Scientist: The target is an EAL domain-containing protein from Hydrogenivirga sp. 128-5-R1-1, possibly a single domain of it: MGVYRGDKRVGYEIFFGMEARNFPPREDLVNLHRNILFVKDRKDGFLLFLNVNLPTLIEEEDRLRELFRESEDIPFIAVLELTLEEIKEAFSKDAGELERVLNTARYEFPAPISFSGVSLTFEDYDLVRRFSPDYVKVSIKELSCLSPEAIETFVVMFEENTKSAVVFTHVESEEEFKKVPEEALWLGYYEEKLLKLNRSRL

The starting design is a 76-residue minibinder: MSLQEEMDEALFEIRIELLEIAANNPDKDEAREFLKEAKRSVRKARENEDLDLLEEVLEKAEELAEEVEEALEEAQ

The two are predicted to dock like this:
Amino acid sequence: MGVYRGDKRVGYEIFFGMEARNFPPREDLVNLHRNILFVKDRKDGFLLFLNVNLPTLIEEEDRLRELFRESEDIPFIAVLELTLEEIKEAFSKDAGELERVLNTARYEFPAPISFSGVSLTFEDYDLVRRFSPDYVKVSIKELSCLSPEAIETFVVMFEENTKSAVVFTHVESEEEFKKVPEEALWLGYYEEKLLKLNRSRL
Amino acid sequence: MSLQEEMDEALFEIRIELLEIAANNPDKDEAREFLKEAKRSVRKARENEDLDLLEEVLEKAEELAEEVEEALEEAQ
Repeated sequence: MGVYRGDKRVGYEIFFGMEARNFPPREDLVNLHRNILFVKDRKDGFLLFLNVNLPTLIEEEDRLRELFRESEDIPFIAVLELTLEEIKEAFSKDAGELERVLNTARYEFPAPISFSGVSLTFEDYDLVRRFSPDYVKVSIKELSCLSPEAIETFVVMFEENTKSAVVFTHVESEEEFKKVPEEALWLGYYEEKLLKLNRSRL
Repeated sequence: MSLQEEMDEALFEIRIELLEIAANNPDKDEAREFLKEAKRSVRKARENEDLDLLEEVLEKAEELAEEVEEALEEAQ
């Protein structure tokens, strides 16, 4: 799936669905490698969101370092994405180890970090503020009752307070697309309409 | 401030600038080549504890990010 700013593709994210949450770390590594190889020859983007299971970051740290070393010459920035649900579980179990693992990824691979499945609760906000991931994925559906101007104000304030950039997910209609702030990244099935428009402009 | 702390700050700032370049770049060839070189230089700087090289990467990233932002403003 493409990642966009406005109507311009700036990257990719490849989903394997709910089954990927149960991959053992070695299988997760195979999928990460395949995703990196997918973008090797792409010319229409520079961001790659790589969904990874937290056990993989913990148990396969050295192999991840090698993977990032081997892909260093690929002109994409690979962002490691974790579900906020996994972050909550790990934080309650051992907050210090979670912090060490995330810092190792951010500074030693190095890889930017993204949290997905973020809701607009105080609990989720507090975790985002604590860890300040580079990206936070929020469904546009969470803000569906707001005007475009109110959404833009929310994004500015959220990013100032957390130091994380908001990426809108589940953008599926033109109405939802129009609510995405001009500078914000987004993804969703609305891209199918953009692709049709480009094909019909001959 | 320790050398490691200074390197960590530079790495943090470099990451921000590279993500901005990646998300906003109007010139794919220039950004593509810069991203490749920046990643390699960051790795070399970390392996050699070379703060001067990190600061050089950061300066170049800031310059390119500014150029990208100016180009976007002119396109509007």

Where does it sit?

Colleague: All structures and binding outcomes here are predictions, with no measurements behind them. On the binder's first helix, Leu18, Leu19 and Ala22 cover a largely hydrophobic patch including target Phe46, Leu47, Ile77, Pro112 and Tyr135, while Arg15 pairs with target Asp134. The second helix lays basic side chains along the target's loop from Glu72 to Phe76 and its surroundings.

Scientist: In the first trial, what happens to binding when the binder carries R43K?

Colleague: It probably deteriorates sharply. Binder Arg43, on the second helix, rests against target Arg69 and forms a salt bridge with target Glu72. With lysine, the binder has no reliable placement. Since the charge is preserved, arginine's reach or flat guanidinium group may be what matters. The starting design remains the current lead.

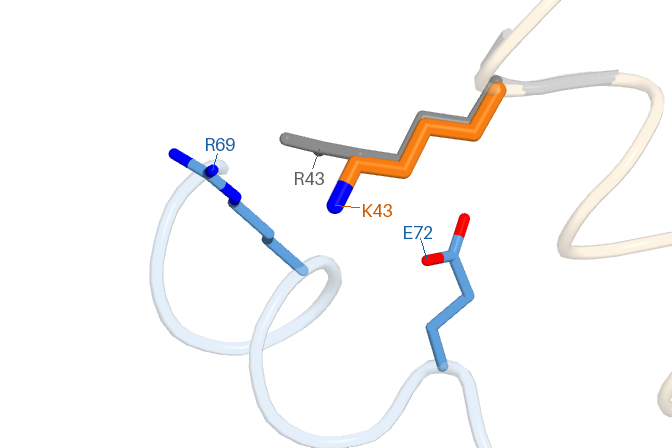
R43K overlaid on the earlier pose, with the old side chain gray, the new one orange, and target Arg69 and Glu72 blue. Dashes in these pictures mark polar contacts in a single prediction; the text goes by what most predictions agree on, which may be fewer bonds.

Scientist: Describe how the R15E variant binds compared with the current lead.

Colleague: It is predicted to bind far more weakly. Binder Arg15 lies against target Pro112 and bridges to target Asp134. Glutamate would put a negative charge beside that aspartate, so repulsion is plausible, though the variant's position is too uncertain to show it.

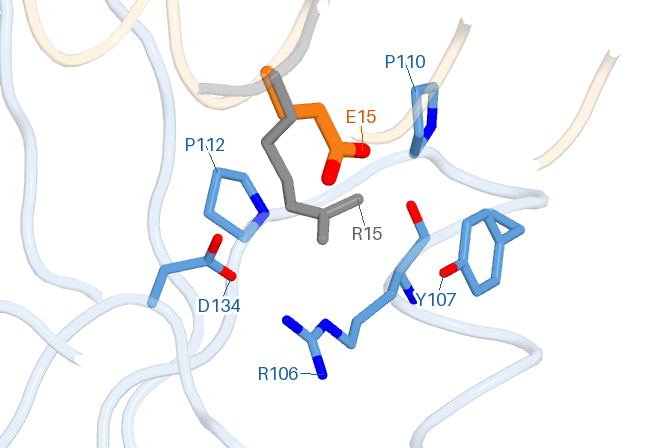
R15E overlaid on the earlier pose, near target Arg106, Pro112 and Asp134.

Scientist: How would K28V change the interaction?

Colleague: It would be expected to strengthen it, and this variant becomes the current lead. Lys28, in the binder loop between the first and second helices, only grazes target Phe46, and valine makes no lasting contact. The contacts don't explain the gain.

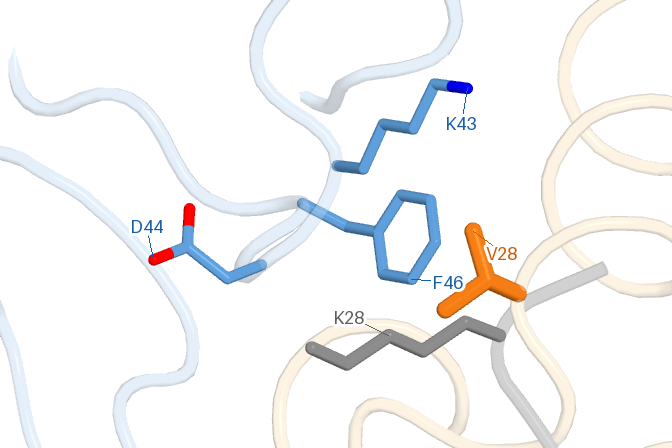
K28V with target Lys43, Asp44 and Phe46.

Scientist: If we introduced K39H, should we expect the binder to improve?

Colleague: No, expect a steep decline. From the second helix, binder Lys39 lies along target Glu72 and donates hydrogen bonds to the backbone of target Ile74 and Phe76. The variant finds no convincing fit. Histidine is shorter and mostly neutral, so it probably serves those carbonyls poorly.

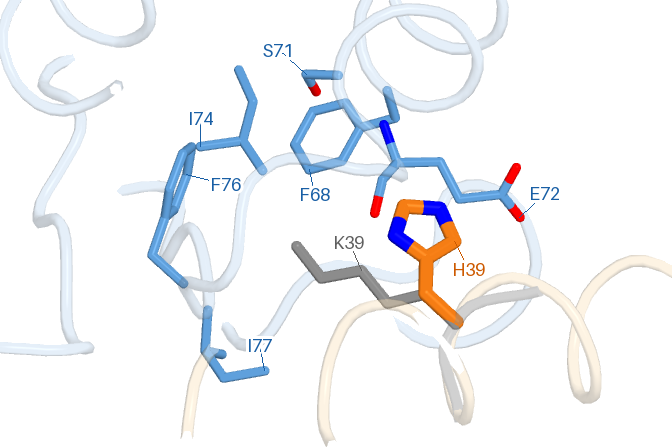
K39H overlaid on the earlier pose, near target Glu72, Ile74 and Phe76.

Scientist: Say whether K39R raises binding.

Colleague: It doesn't; predicted binding falls a long way. Yet arginine keeps the lysine's contacts and adds a hydrogen bond to the backbone of target Glu72, while binder Ala22 gains contact with target Ile77. Those contacts don't account for the loss. Perhaps the loop accommodates lysine's compact ammonium tip better than a broad guanidinium.

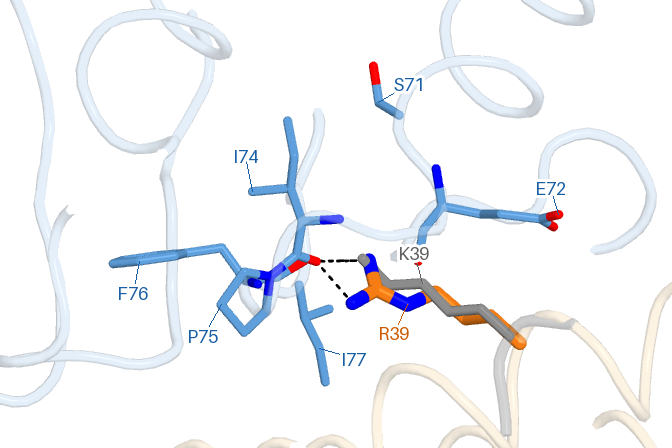
K39R with target Glu72, Ile74 and Phe76.

Scientist: What happens to binding with D8T/L18Q?

Colleague: It probably deteriorates badly. On the binder's first helix, Asp8 touches target Tyr107 and Leu18 sits against target Ile77. No dependable arrangement emerges for the variant. Polar glutamine may be a poor partner for isoleucine, but neither mutation is tested alone.

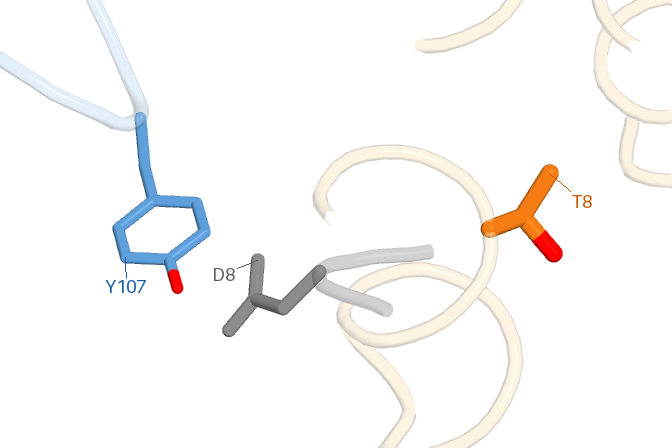
D8T overlaid on the earlier pose, beside target Tyr107.

Scientist: Describe how N24D/R40I compares with the current lead.

Colleague: Its modelled binding is much weaker. Binder Asn24, at the end of the first helix, hydrogen-bonds to target Arg5 and, through backbone, to target Lys8. Binder Arg40, on the second helix, touches target Glu72 and pairs with target Asp73. Isoleucine cannot keep that salt bridge, but the new contacts are uncertain, and either mutation could be responsible.

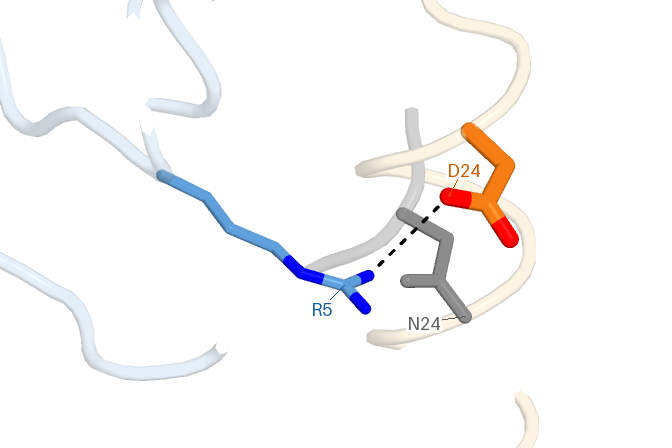
N24D with target Arg5.

Scientist: How would R15H/A23I change the interaction?

Colleague: It would likely weaken it greatly. Binder His15 touches target Ile77 and Pro112 but lacks arginine's salt bridge to target Asp134. Where binder Ala23 only brushed the surface, isoleucine presses against target Arg5, Lys8 and Val10. The binder shifts, gaining salt bridges to target Arg5 and Lys43, while its Leu11 leaves target Tyr107 and its Leu19 leaves target Pro112 and Asp134. The new contacts apparently fail to repay the lost ones, though each mutation's share is unclear.

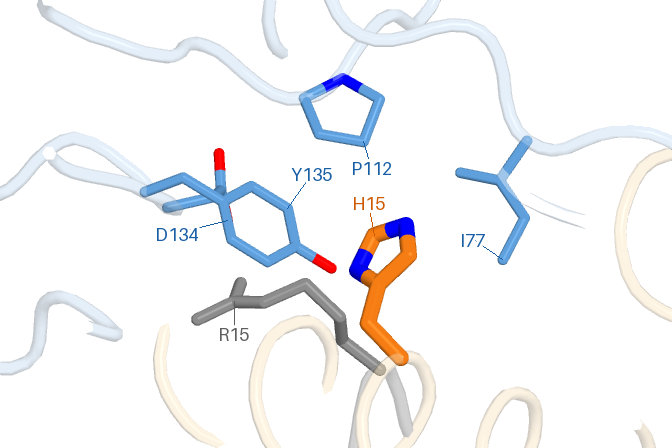
R15H with the old binder overlaid on the new pose, near target Ile77, Pro112, Asp134 and Tyr135.

Scientist: Should we expect an improvement from E47I?

Colleague: No, expect a large decline. Binder Glu47, on the second helix, forms a salt bridge with target Arg69, whereas isoleucine holds no contact. Binder Arg46 also loses its hydrogen bond to the backbone of target Glu108, despite new packing against target Tyr107. The glutamate may help by offsetting the repulsion between binder Arg43 and target Arg69.

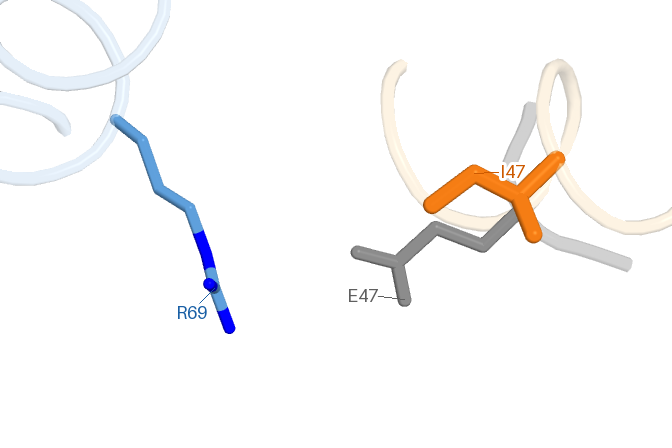
E47I with target Arg69.

Scientist: Say whether D8Y raises binding.

Colleague: It does in the predictions, so D8Y joins K28V in the current lead. Both the old and new side chains at binder position 8 lie against target Tyr107. The partner is unchanged, but an aromatic ring plausibly offers it more packing surface than a small, charged aspartate does.

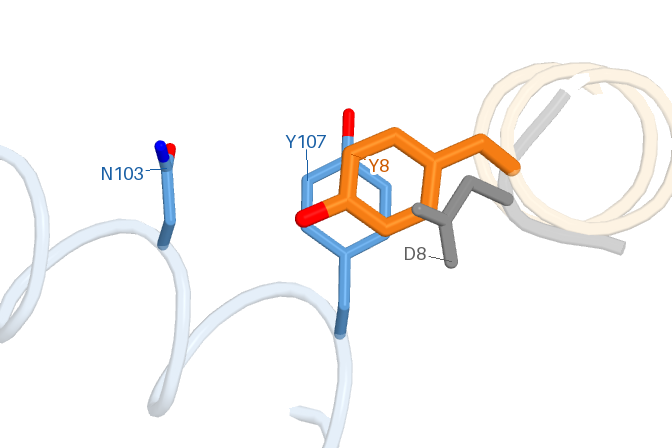
D8Y with target Asn103 and Tyr107.

Scientist: What happens to binding when the binder carries R32A?

Colleague: It probably deteriorates severely. Binder Arg32, early in the second helix, stretches across target Phe46 and Pro75, and the alanine variant cannot be placed with confidence. Arginine supplies a long packing surface as well as a charge, and a methyl group probably leaves that patch uncovered.

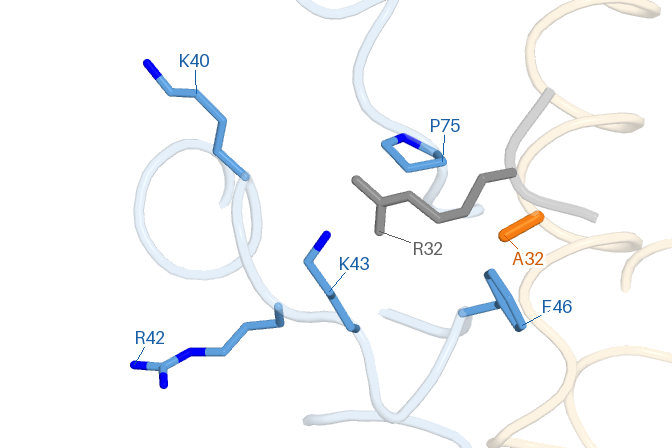
R32A overlaid on the earlier pose, near target Arg42, Lys43, Phe46 and Pro75.

Scientist: Describe how the E6K/F12D variant binds.

Colleague: It is predicted to bind more tightly than the current lead, and both mutations are carried forward. On the binder's first helix, position 6 has no persistent target contact before or after. Binder Phe12 only skims target Tyr107, whereas aspartate rests against it and forms a hydrogen bond. Binder Arg15 also gains packing with target Arg106. The new hydrogen bond is an attractive explanation, but the gain belongs to the pair.

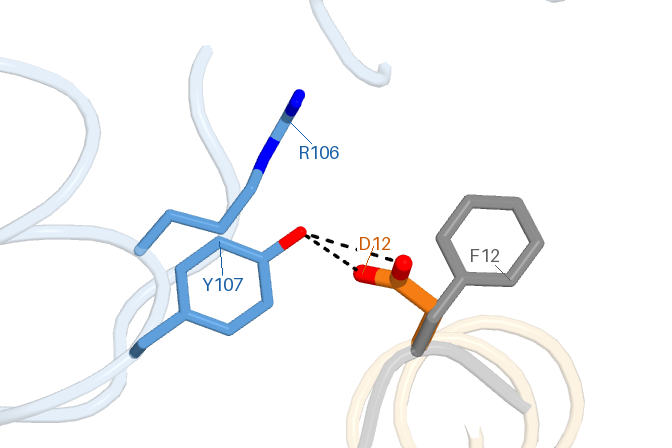
F12D with target Arg106 and Tyr107.

Scientist: How would D29E change the interaction?

Colleague: It likely wouldn't change it, so the current lead stays. Neither acid at binder position 29, near the start of the second helix, steadily engages the target. An extra methylene with the same charge presumably has little to affect.

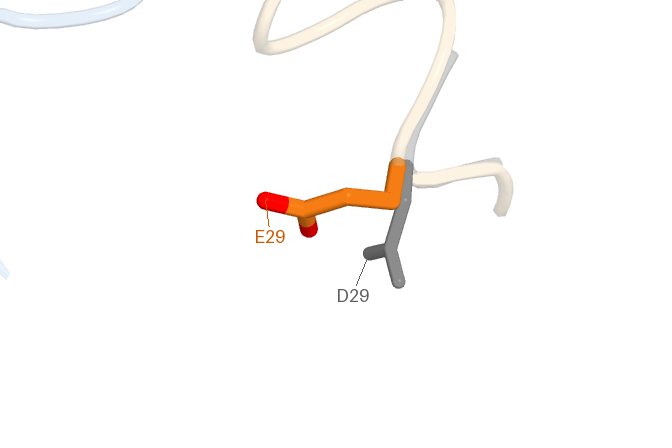
D29E, with no target residue close enough to be drawn.

Scientist: If we introduced L19Y/K39Y, should we expect the binder to improve?

Colleague: No, expect a major decline. Binder Leu19 nestles against target Pro112, Asp134 and Tyr135, and binder Lys39 bonds to the backbone of target Glu72, Ile74 and Phe76. The variant has no well-defined binding position. Bulky rings could crowd either site, and losing the lysine fits the earlier declines, but L19Y cannot be judged separately.

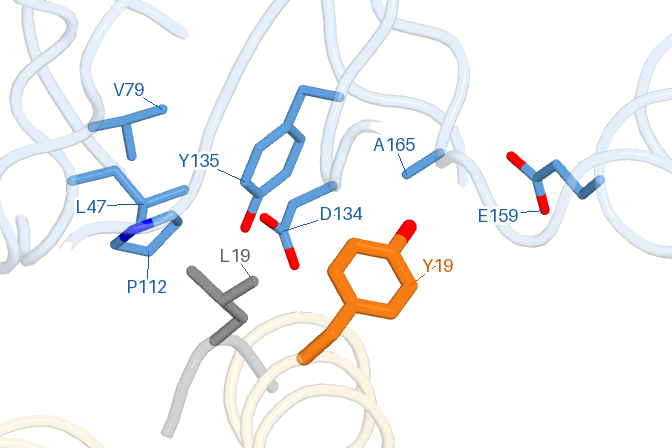
L19Y with target Leu47, Val79, Pro112, Asp134 and Tyr135.

Scientist: Say whether A22E/R32A raises binding.

Colleague: It doesn't; it lowers computed binding considerably. Binder Ala22 faces target Phe46 and Leu47, while binder Arg32 covers target Lys43, Phe46 and Pro75 and bonds to the backbone of target Arg42. How the variant would sit is unresolved. Burying glutamate against hydrophobic residues is usually costly, but R32A already does great harm alone, so the effect of A22E is unknown.

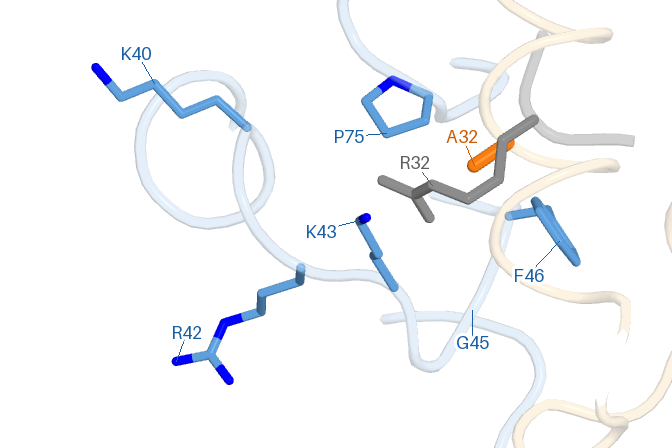
R32A with target Arg42, Lys43, Phe46 and Pro75.

Scientist: Which design comes out best overall?

Colleague: The one carrying E6K/D8Y/F12D/K28V, predicted to bind far better than the start: MSLQEKMYEALDEIRIELLEIAANNPDVDEAREFLKEAKRSVRKARENEDLDLLEEVLEKAEELAEEVEEALEEAQ

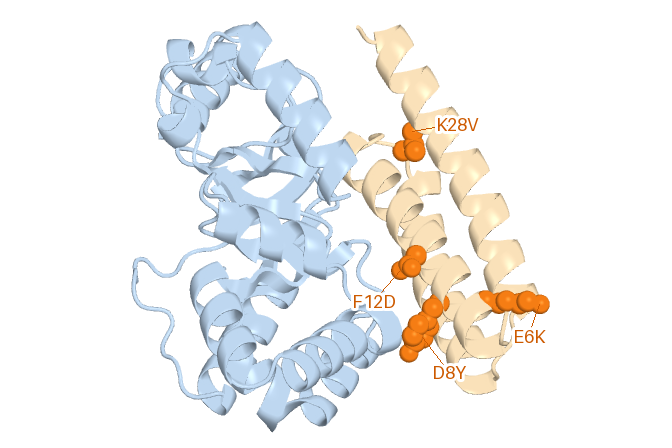
The final complex, with the target pale blue, the binder pale orange, and side chains that differ from the start as orange spheres.

Scientist: What does this target want from a binder?

Colleague: The predictions favor a hydrophobic center ringed by specific charged side chains. In the modelled complex, binder Leu18, Leu19, Ala22 and Leu35 cover the patch around target Phe46, Ile77 and Pro112, although none is tested alone.

Around it, they favor binder Arg15 facing target Asp134, a long Arg32 across target Phe46 and Pro75, and Lys39 reaching the backbone of the target's Glu72 to Phe76 loop. Binder Arg43 and Glu47 complement target Glu72 and Arg69. Beside target Tyr107, they favor tyrosine at binder position 8 and aspartate at 12, the latter seen only with E6K. Valine is preferred to lysine at binder position 28, for unclear reasons.

They argue against removing those salt bridges, trimming binder Arg32, or accepting new contacts at the expense of established packing. They also discourage treating lysine and arginine as interchangeable, since the preference is for lysine at binder position 39 and arginine at 43.